# Designing a nanobody against a TusA family sulfurtransferase

How does a binder grip a surface where greasy side chains, polar rings and acids lie side by side? That is the problem posed by this site on a TusA family sulfurtransferase from Paracoccaceae, which takes in the N-terminal segment and neighbouring strands. All structures and binding outcomes here are computed predictions, and none has been measured.

Target: MLYDHHLDVKGALCPIPVIKAKKVLAKMSNGQRLLVETSDPVAQLDIPHMCQQFGFTLLEVEEVGGGHTFLVQK

Starting nanobody: QVKLEESGGGLVQAGRSLRLSCAASEHIDSLKDMGWFRQAPGKERESVAVIRLRRSTTSYADSVKGRFTISRDNAKKTLYLQMNSLKPEDTAVYYCAAIERRRTTFTSWGQGTQVTVSS

A model of the two together, with the target as the first chain:
Amino acid sequence: MLYDHHLDVKGALCPIPVIKAKKVLAKMSNGQRLLVETSDPVAQLDIPHMCQQFGFTLLEVEEVGGGHTFLVQK
Amino acid sequence: QVKLEESGGGLVQAGRSLRLSCAASEHIDSLKDMGWFRQAPGKERESVAVIRLRRSTTSYADSVKGRFTISRDNAKKTLYLQMNSLKPEDTAVYYCAAIERRRTTFTSWGQGTQVTVSS
Repeated sequence: MLYDHHLDVKGALCPIPVIKAKKVLAKMSNGQRLLVETSDPVAQLDIPHMCQQFGFTLLEVEEVGGGHTFLVQK
Repeated sequence: QVKLEESGGGLVQAGRSLRLSCAASEHIDSLKDMGWFRQAPGKERESVAVIRLRRSTTSYADSVKGRFTISRDNAKKTLYLQMNSLKPEDTAVYYCAAIERRRTTFTSWGQGTQVTVSS
């Protein structure tokens, strides 16, 4: 799926991936998509919870190597 | 900041092919992402194809899947878009864009190349 923004936070641990994703999403226009690459297992809980909490749409979750990539729409 | 220049646009009959090129001022390996975007008259600019350069992971708009192919030549510092089975709705100005390392958005853009597909 296509994206407008790309945040690579592989190697970062909780809470860094969510903090950085929130900062990017805050600057995005409505309807834009953010690709988030993570390696922290906790991101599987944190990113979906962030999306639910702030009303972002989680369009795709893909397992890649030992981590996950999230496609988030504002 | 990388400079990008598109070429290869033109007028072509529906069903034919074009290949767009995007020349970069620096090695593509120094970039995080590259992509092709297009803007038709009266419409907002839309993503067509993107590539994550580290793993060569490609993504396409549903409207071009199976017809368009994004590729690159690192030695030539060039990104390509092979456009097959062109349709009138593919008519647009096509832009090359890049995300530099340590950025999260496409901040480097070419000036665009016109593609016009006639019936």

Residues are numbered sequentially along each chain, without an antibody numbering scheme. Every substitution is in the binder, and each mutant is compared with the baseline, the best design so far.

## Around the target's N-terminal segment

True or false: with S59T, the binder is predicted to bind less well than the baseline. False; it does about as well, and the baseline stays. In CDR2, serine hydrogen-bonds to the backbone of target M1 and rests against L2. Threonine gives up the bond but touches both residues, apparently an even trade.

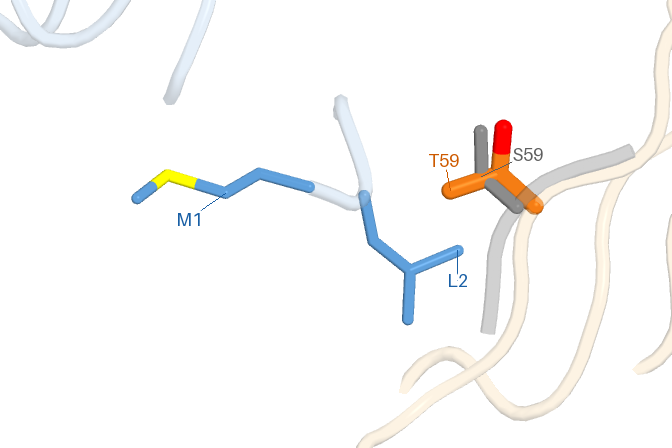
S59T beside target M1 and L2, with the old side chain gray, the new one orange and target residues blue. Each close-up shows one of several predicted models, with close polar atoms joined by dashes; some don't hold up in repeat predictions, and the text doesn't count them.

Is predicted binding lower or higher after D33S? Lower. This CDR1 serine keeps aspartate's hydrogen bonds to target Y3 and H6 but stops packing against H6. In CDR3, T104 loses its packing on target H6 and L7, and T105 its bond to H5. New links, from binder R52 to target E62 and from T105 to the target's D4 backbone, seem not to compensate.

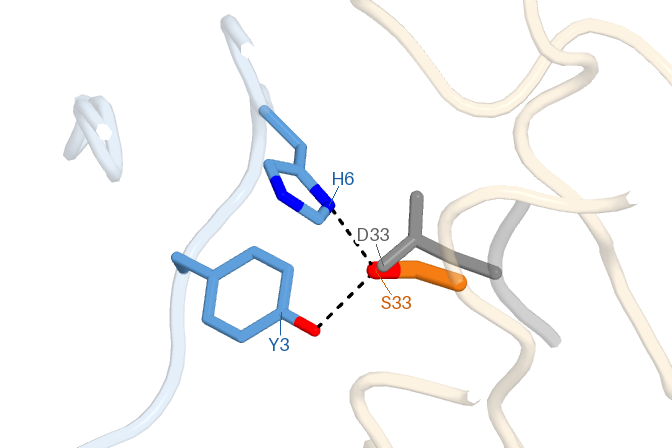
D33S with target Y3 and H6.

Does the D33L mutant lose affinity? Yes, a large loss is predicted, with no reliable bound arrangement. Leucine cannot form aspartate's hydrogen bonds to target Y3 and H6, and its bulk may crowd them.

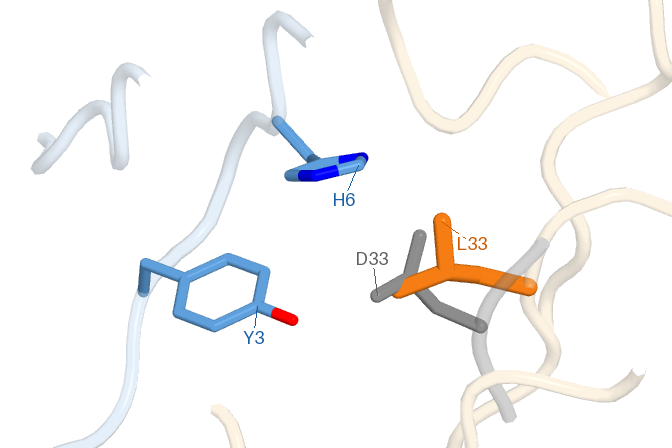
D33L with target Y3 and H6.

Is complex formation favoured or disfavoured by T105N? Neither, in the prediction, so threonine stays. Asparagine still lies against target H5 but lacks threonine's hydrogen bond to it, suggesting that this CDR3 bond contributes little.

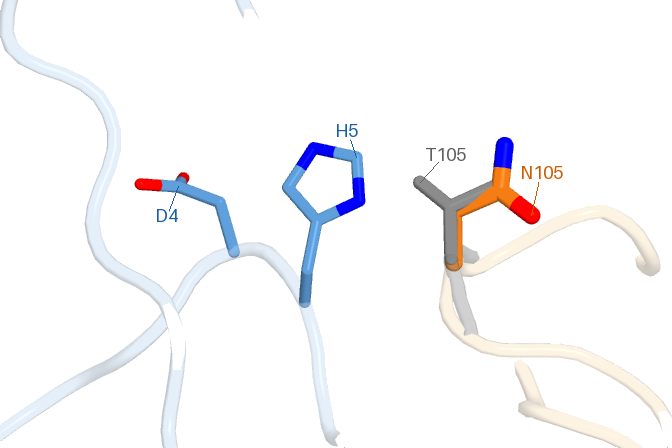
T105N near target D4 and H5.

Is binding lost with F106Y? Yes, it is predicted to decline. The CDR3 phenylalanine packs against target D4, whereas tyrosine only grazes Y3 and D4. The added hydroxyl may shift the ring, and a new salt bridge from binder R54 to target D8 does not rescue the mutant.

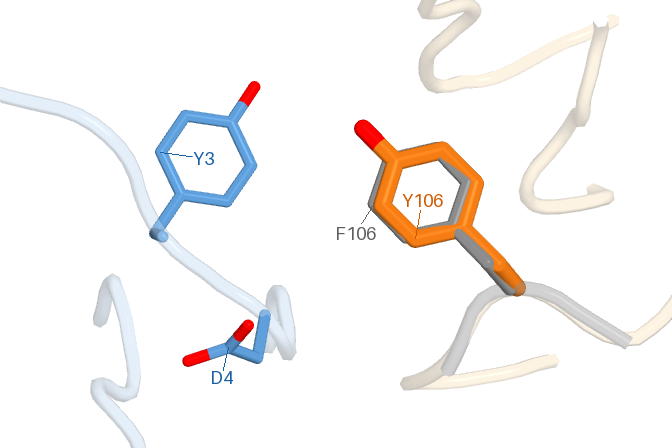
F106Y near target Y3 and D4.

Is K32S worth making? Probably not; binding is predicted to fall. The CDR1 lysine lies along target H6 and hydrogen-bonds to its backbone. Serine, presumably too short to reach, makes no lasting contact.

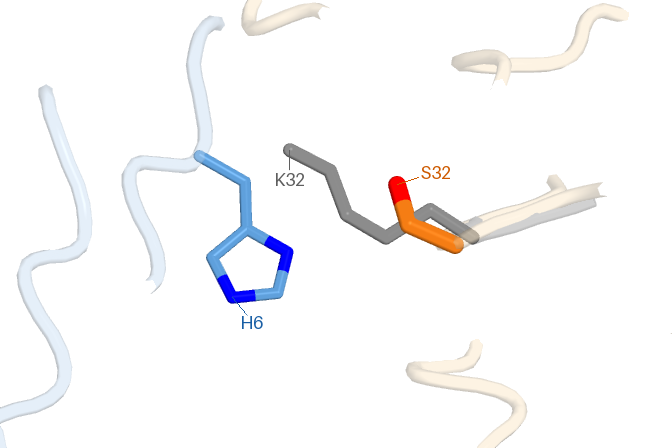
K32S with target H6.

True or false: D33L/V50I is expected to weaken binding. True, and severely, with no convincing complex modelled. The substitutions replace the aspartate bonded to target Y3 and H6 and enlarge the CDR2 valine resting on L2 and Y3. D33L alone already does this much harm, so V50I cannot be judged.

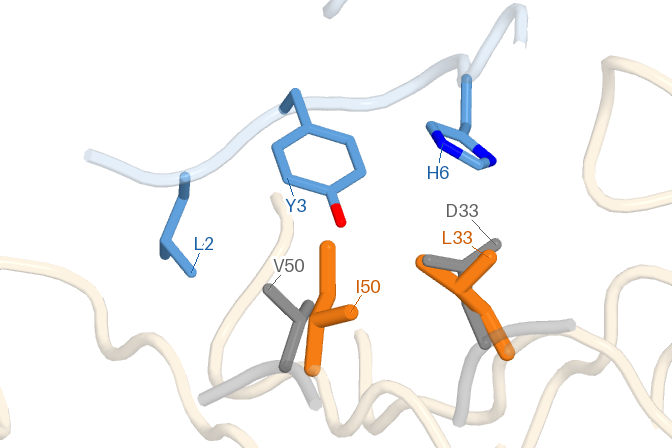
D33L/V50I with target L2, Y3 and H6.

Is modelled binding lower or higher after I51W/I99K? Far lower, and the binder's placement becomes uncertain. I51 in CDR2 only brushes target Y3, and I99 in CDR3 only brushes H6, so lost contacts explain little. A bulky ring or a new charge might disturb the binder's own structure, but either substitution could be responsible.

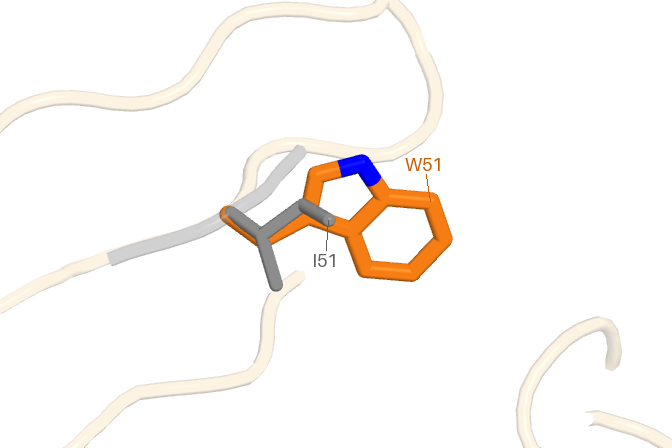
I51W, with the mutant laid onto the earlier design's pose and no target residue close enough to draw.

Does the K32R/R103T mutant lose affinity? Yes, according to the prediction. Arginine at 32 keeps the charge and the packing on target H6, but not lysine's backbone hydrogen bond. CDR3 position 103 hardly meets H6 before or after. The missing bond is a plausible cause, though the pair leaves that unproven.

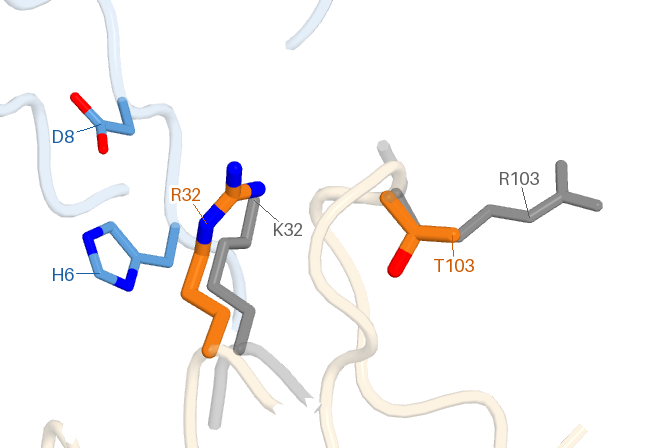
K32R/R103T near target H6 and D8.

## CDR2 and the target's strands

Is complex formation favoured or disfavoured by R52I/R55Y? It is predicted to be favoured, and this mutant becomes the baseline. Isoleucine at 52 retains packing on target Y3 and L35, giving up arginine's H6 contact and E37 salt bridge. At 55, where arginine only skimmed target V64, tyrosine packs against V64 and E37 and hydrogen-bonds to E37.

Elsewhere, binder R54 bridges to target D8 and F106 reaches Y3, while T104 leaves V24. Less polar side chains plausibly suit the greasy L35 and V64, but neither substitution can be credited alone.

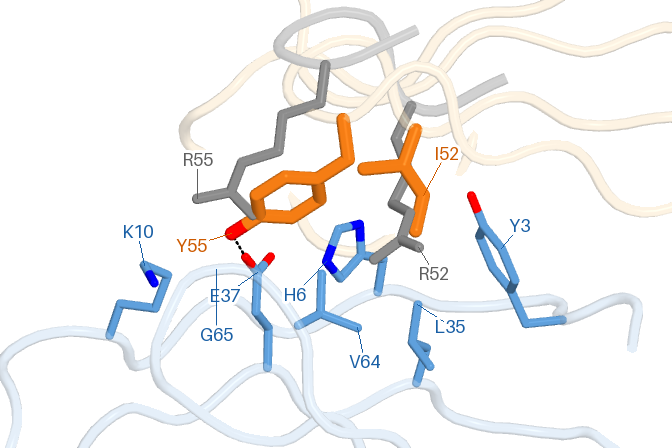
R52I/R55Y among target Y3, H6, K10, L35, E37, V64 and G65.

Is binding lost with R54S? Yes, a decline is computed. The CDR2 arginine forms salt bridges with target D8 and E37, which seem to outweigh the like charge of nearby K10. Serine holds no steady contact. Binder Y55 also loses its packing on target E37 and V64, and S59 its packing on M1.

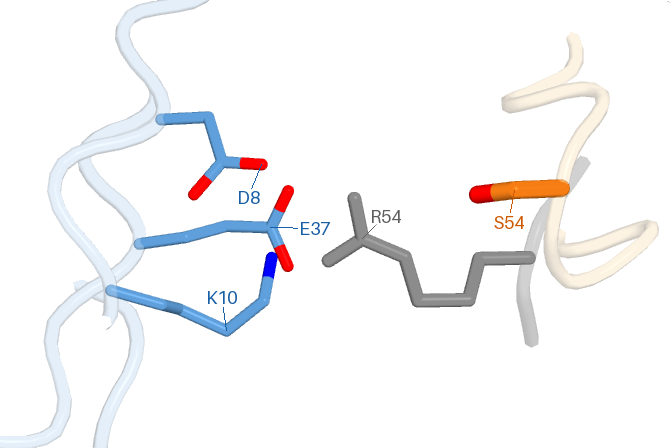
R54S with target D8, K10 and E37.

Would R54S/R103A be worthwhile? Probably not; weaker binding is expected. The salt bridges to target D8 and E37 again vanish, while position 103 remains barely in touch with H6. Binder Y55 and T104 lose packing, though T105 gains a bond to the target's D4 backbone. R54S alone is also harmful, so the alanine offers no evident rescue.

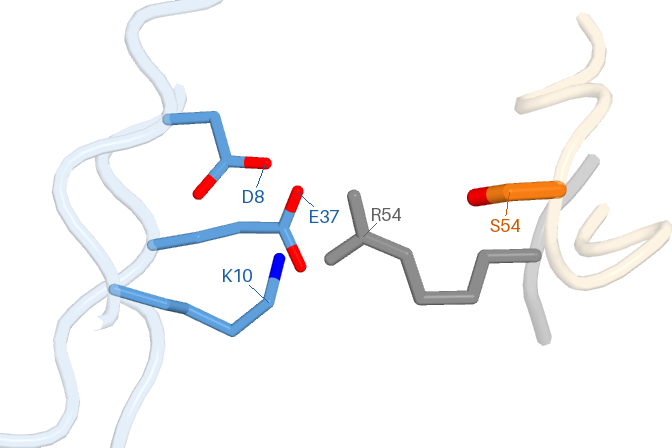
R54S, from the double mutant, with target D8, K10 and E37.

## The loops facing target Y3, H6 and D4

True or false: with D33Y/Y55I, predicted binding falls below the baseline. True, by a wide margin, and no dependable complex emerges. Tyrosine may be too large for aspartate's place beside target Y3 and H6, while isoleucine at 55 cannot hydrogen-bond to E37. Their effects cannot be separated.

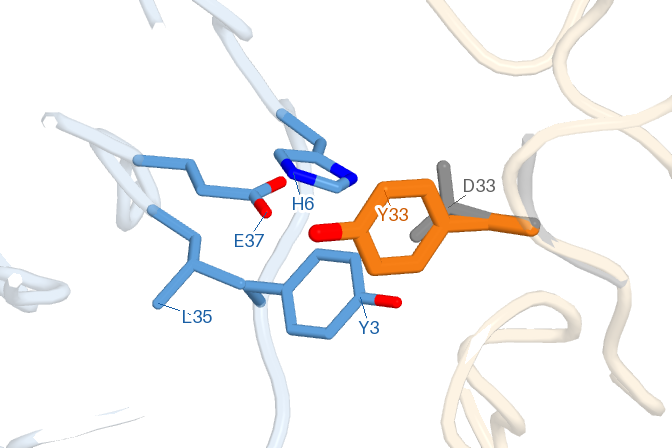
D33Y, with the mutant laid onto the earlier design's pose, near target Y3, H6, L35 and E37.

Is predicted binding lower or higher after K32A? Much lower. Alanine loses both lysine's packing on target H6 and its backbone bond. Binder R54 and Y55 also let go of target E37, suggesting that the lysine helps seat CDR2 as well.

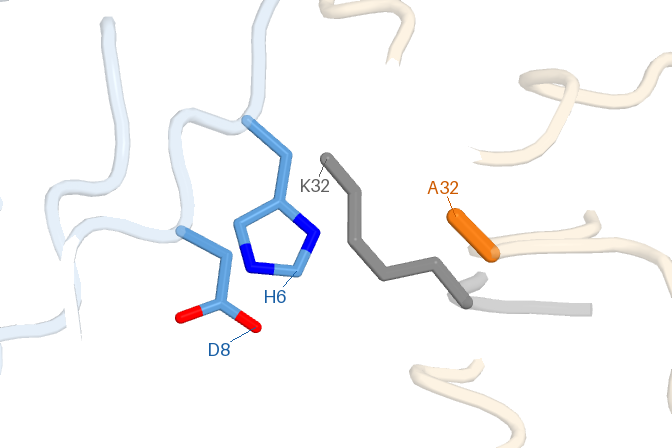
K32A near target H6 and D8.

Does D33S, now made on the R52I/R55Y baseline, cost affinity? No, a gain is predicted, and it is carried forward. Serine again keeps the hydrogen bonds to target Y3 and H6, and the same H6 packing and CDR3 contacts are lost as before. This time, however, binder I51 gains a backbone hydrogen bond to target Y3, R54 packs against K10, and T104 returns to V24.

The smaller side chain may let the altered CDR2 settle more closely. A substitution's predicted value can reverse when its surroundings change.

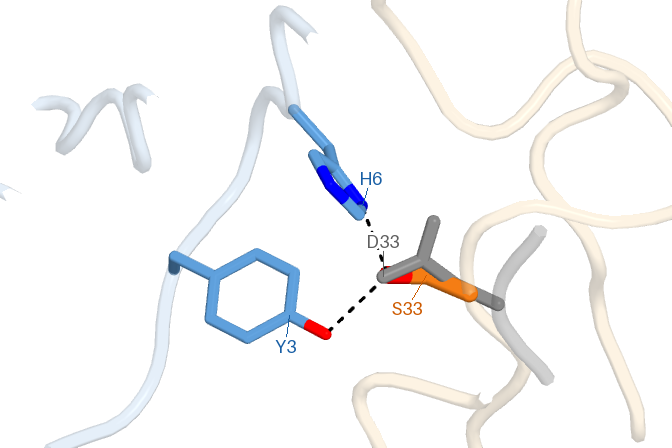
D33S with target Y3 and H6.

Is complex formation favoured or disfavoured by F106Y on this baseline? Strongly disfavoured, the prediction says. Both rings pack against target D4, so the contacts do not explain the drop. The hydroxyl is unwelcome in both backgrounds, perhaps because it sheds water without finding a partner.

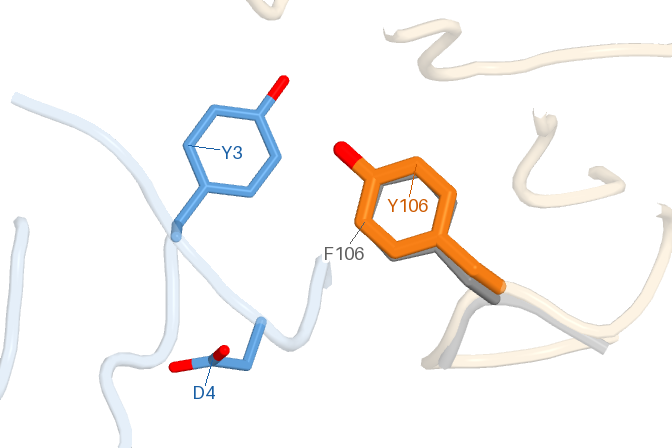
F106Y near target Y3 and D4.

## Position 57 in CDR2 and position 33 in CDR1

Is binding lost with T57R? No, it is predicted to improve, and the mutant becomes the baseline. Threonine scarcely reaches target E62. Arginine forms a salt bridge with it, hydrogen-bonds to target T69 and packs against both. Its length and positive charge appear well suited to this acidic edge.

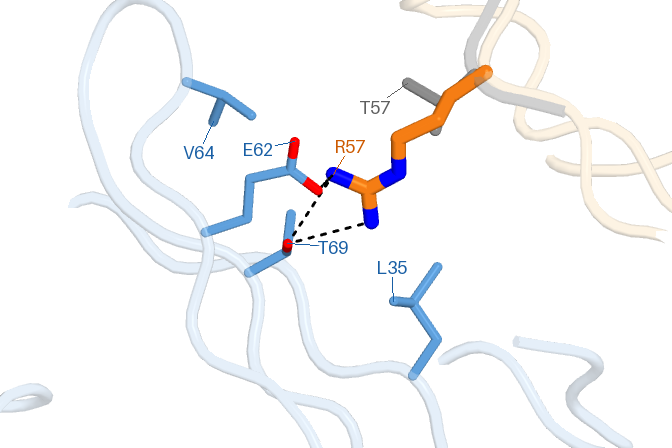
T57R among target L35, E62, V64 and T69.

Is S33H worth making? Probably not; predicted binding drops sharply, leaving no credible bound arrangement. Serine hydrogen-bonds to target Y3 and H6. Histidine can form hydrogen bonds too, so its size or shape is the likelier obstacle, consistent with the leucine and tyrosine mutants.

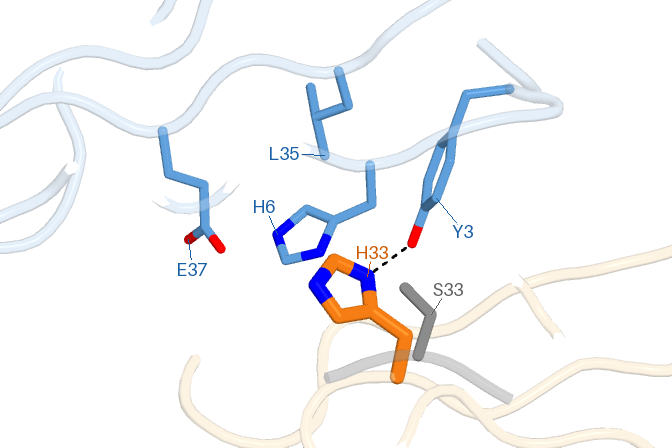
S33H near target Y3, H6, L35 and E37.

## What this target asks of a binder

The best design carries D33S/R52I/R55Y/T57R. It is predicted to bind far better than the starting nanobody, with a confidently modelled interface.

Final nanobody: QVKLEESGGGLVQAGRSLRLSCAASEHIDSLKSMGWFRQAPGKERESVAVIILRYSRTSYADSVKGRFTISRDNAKKTLYLQMNSLKPEDTAVYYCAAIERRRTTFTSWGQGTQVTVSS

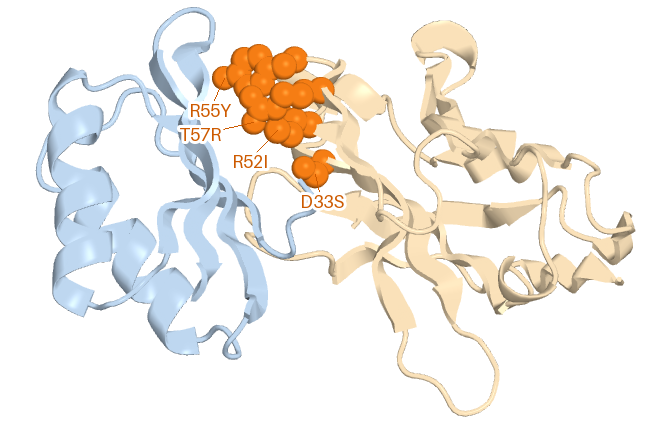
The final complex, with the target pale blue, the binder pale orange and side chains that differ from the start as orange spheres.

Around target Y3 and H6, the predictions favour lysine at binder position 32 and a small hydrogen-bonding residue at 33, with serine preferred once R52I/R55Y is present. Binder S47 and V50 cover target L2, T104 pairs backbone to backbone with H6, and phenylalanine is preferred at 106 against D4. Positions 59 and 105 tolerate the modest polar swaps tried.

Across the strands, the predictions favour isoleucine at 52 together with tyrosine at 55, covering target L35 and V64. They also favour arginines placed to meet the target's acids, at 54 for D8 and E37 and at 57 for E62. They argue against bulky residues at 33, shortening K32 or R54, adding a hydroxyl to F106, and the I51W/I99K pair.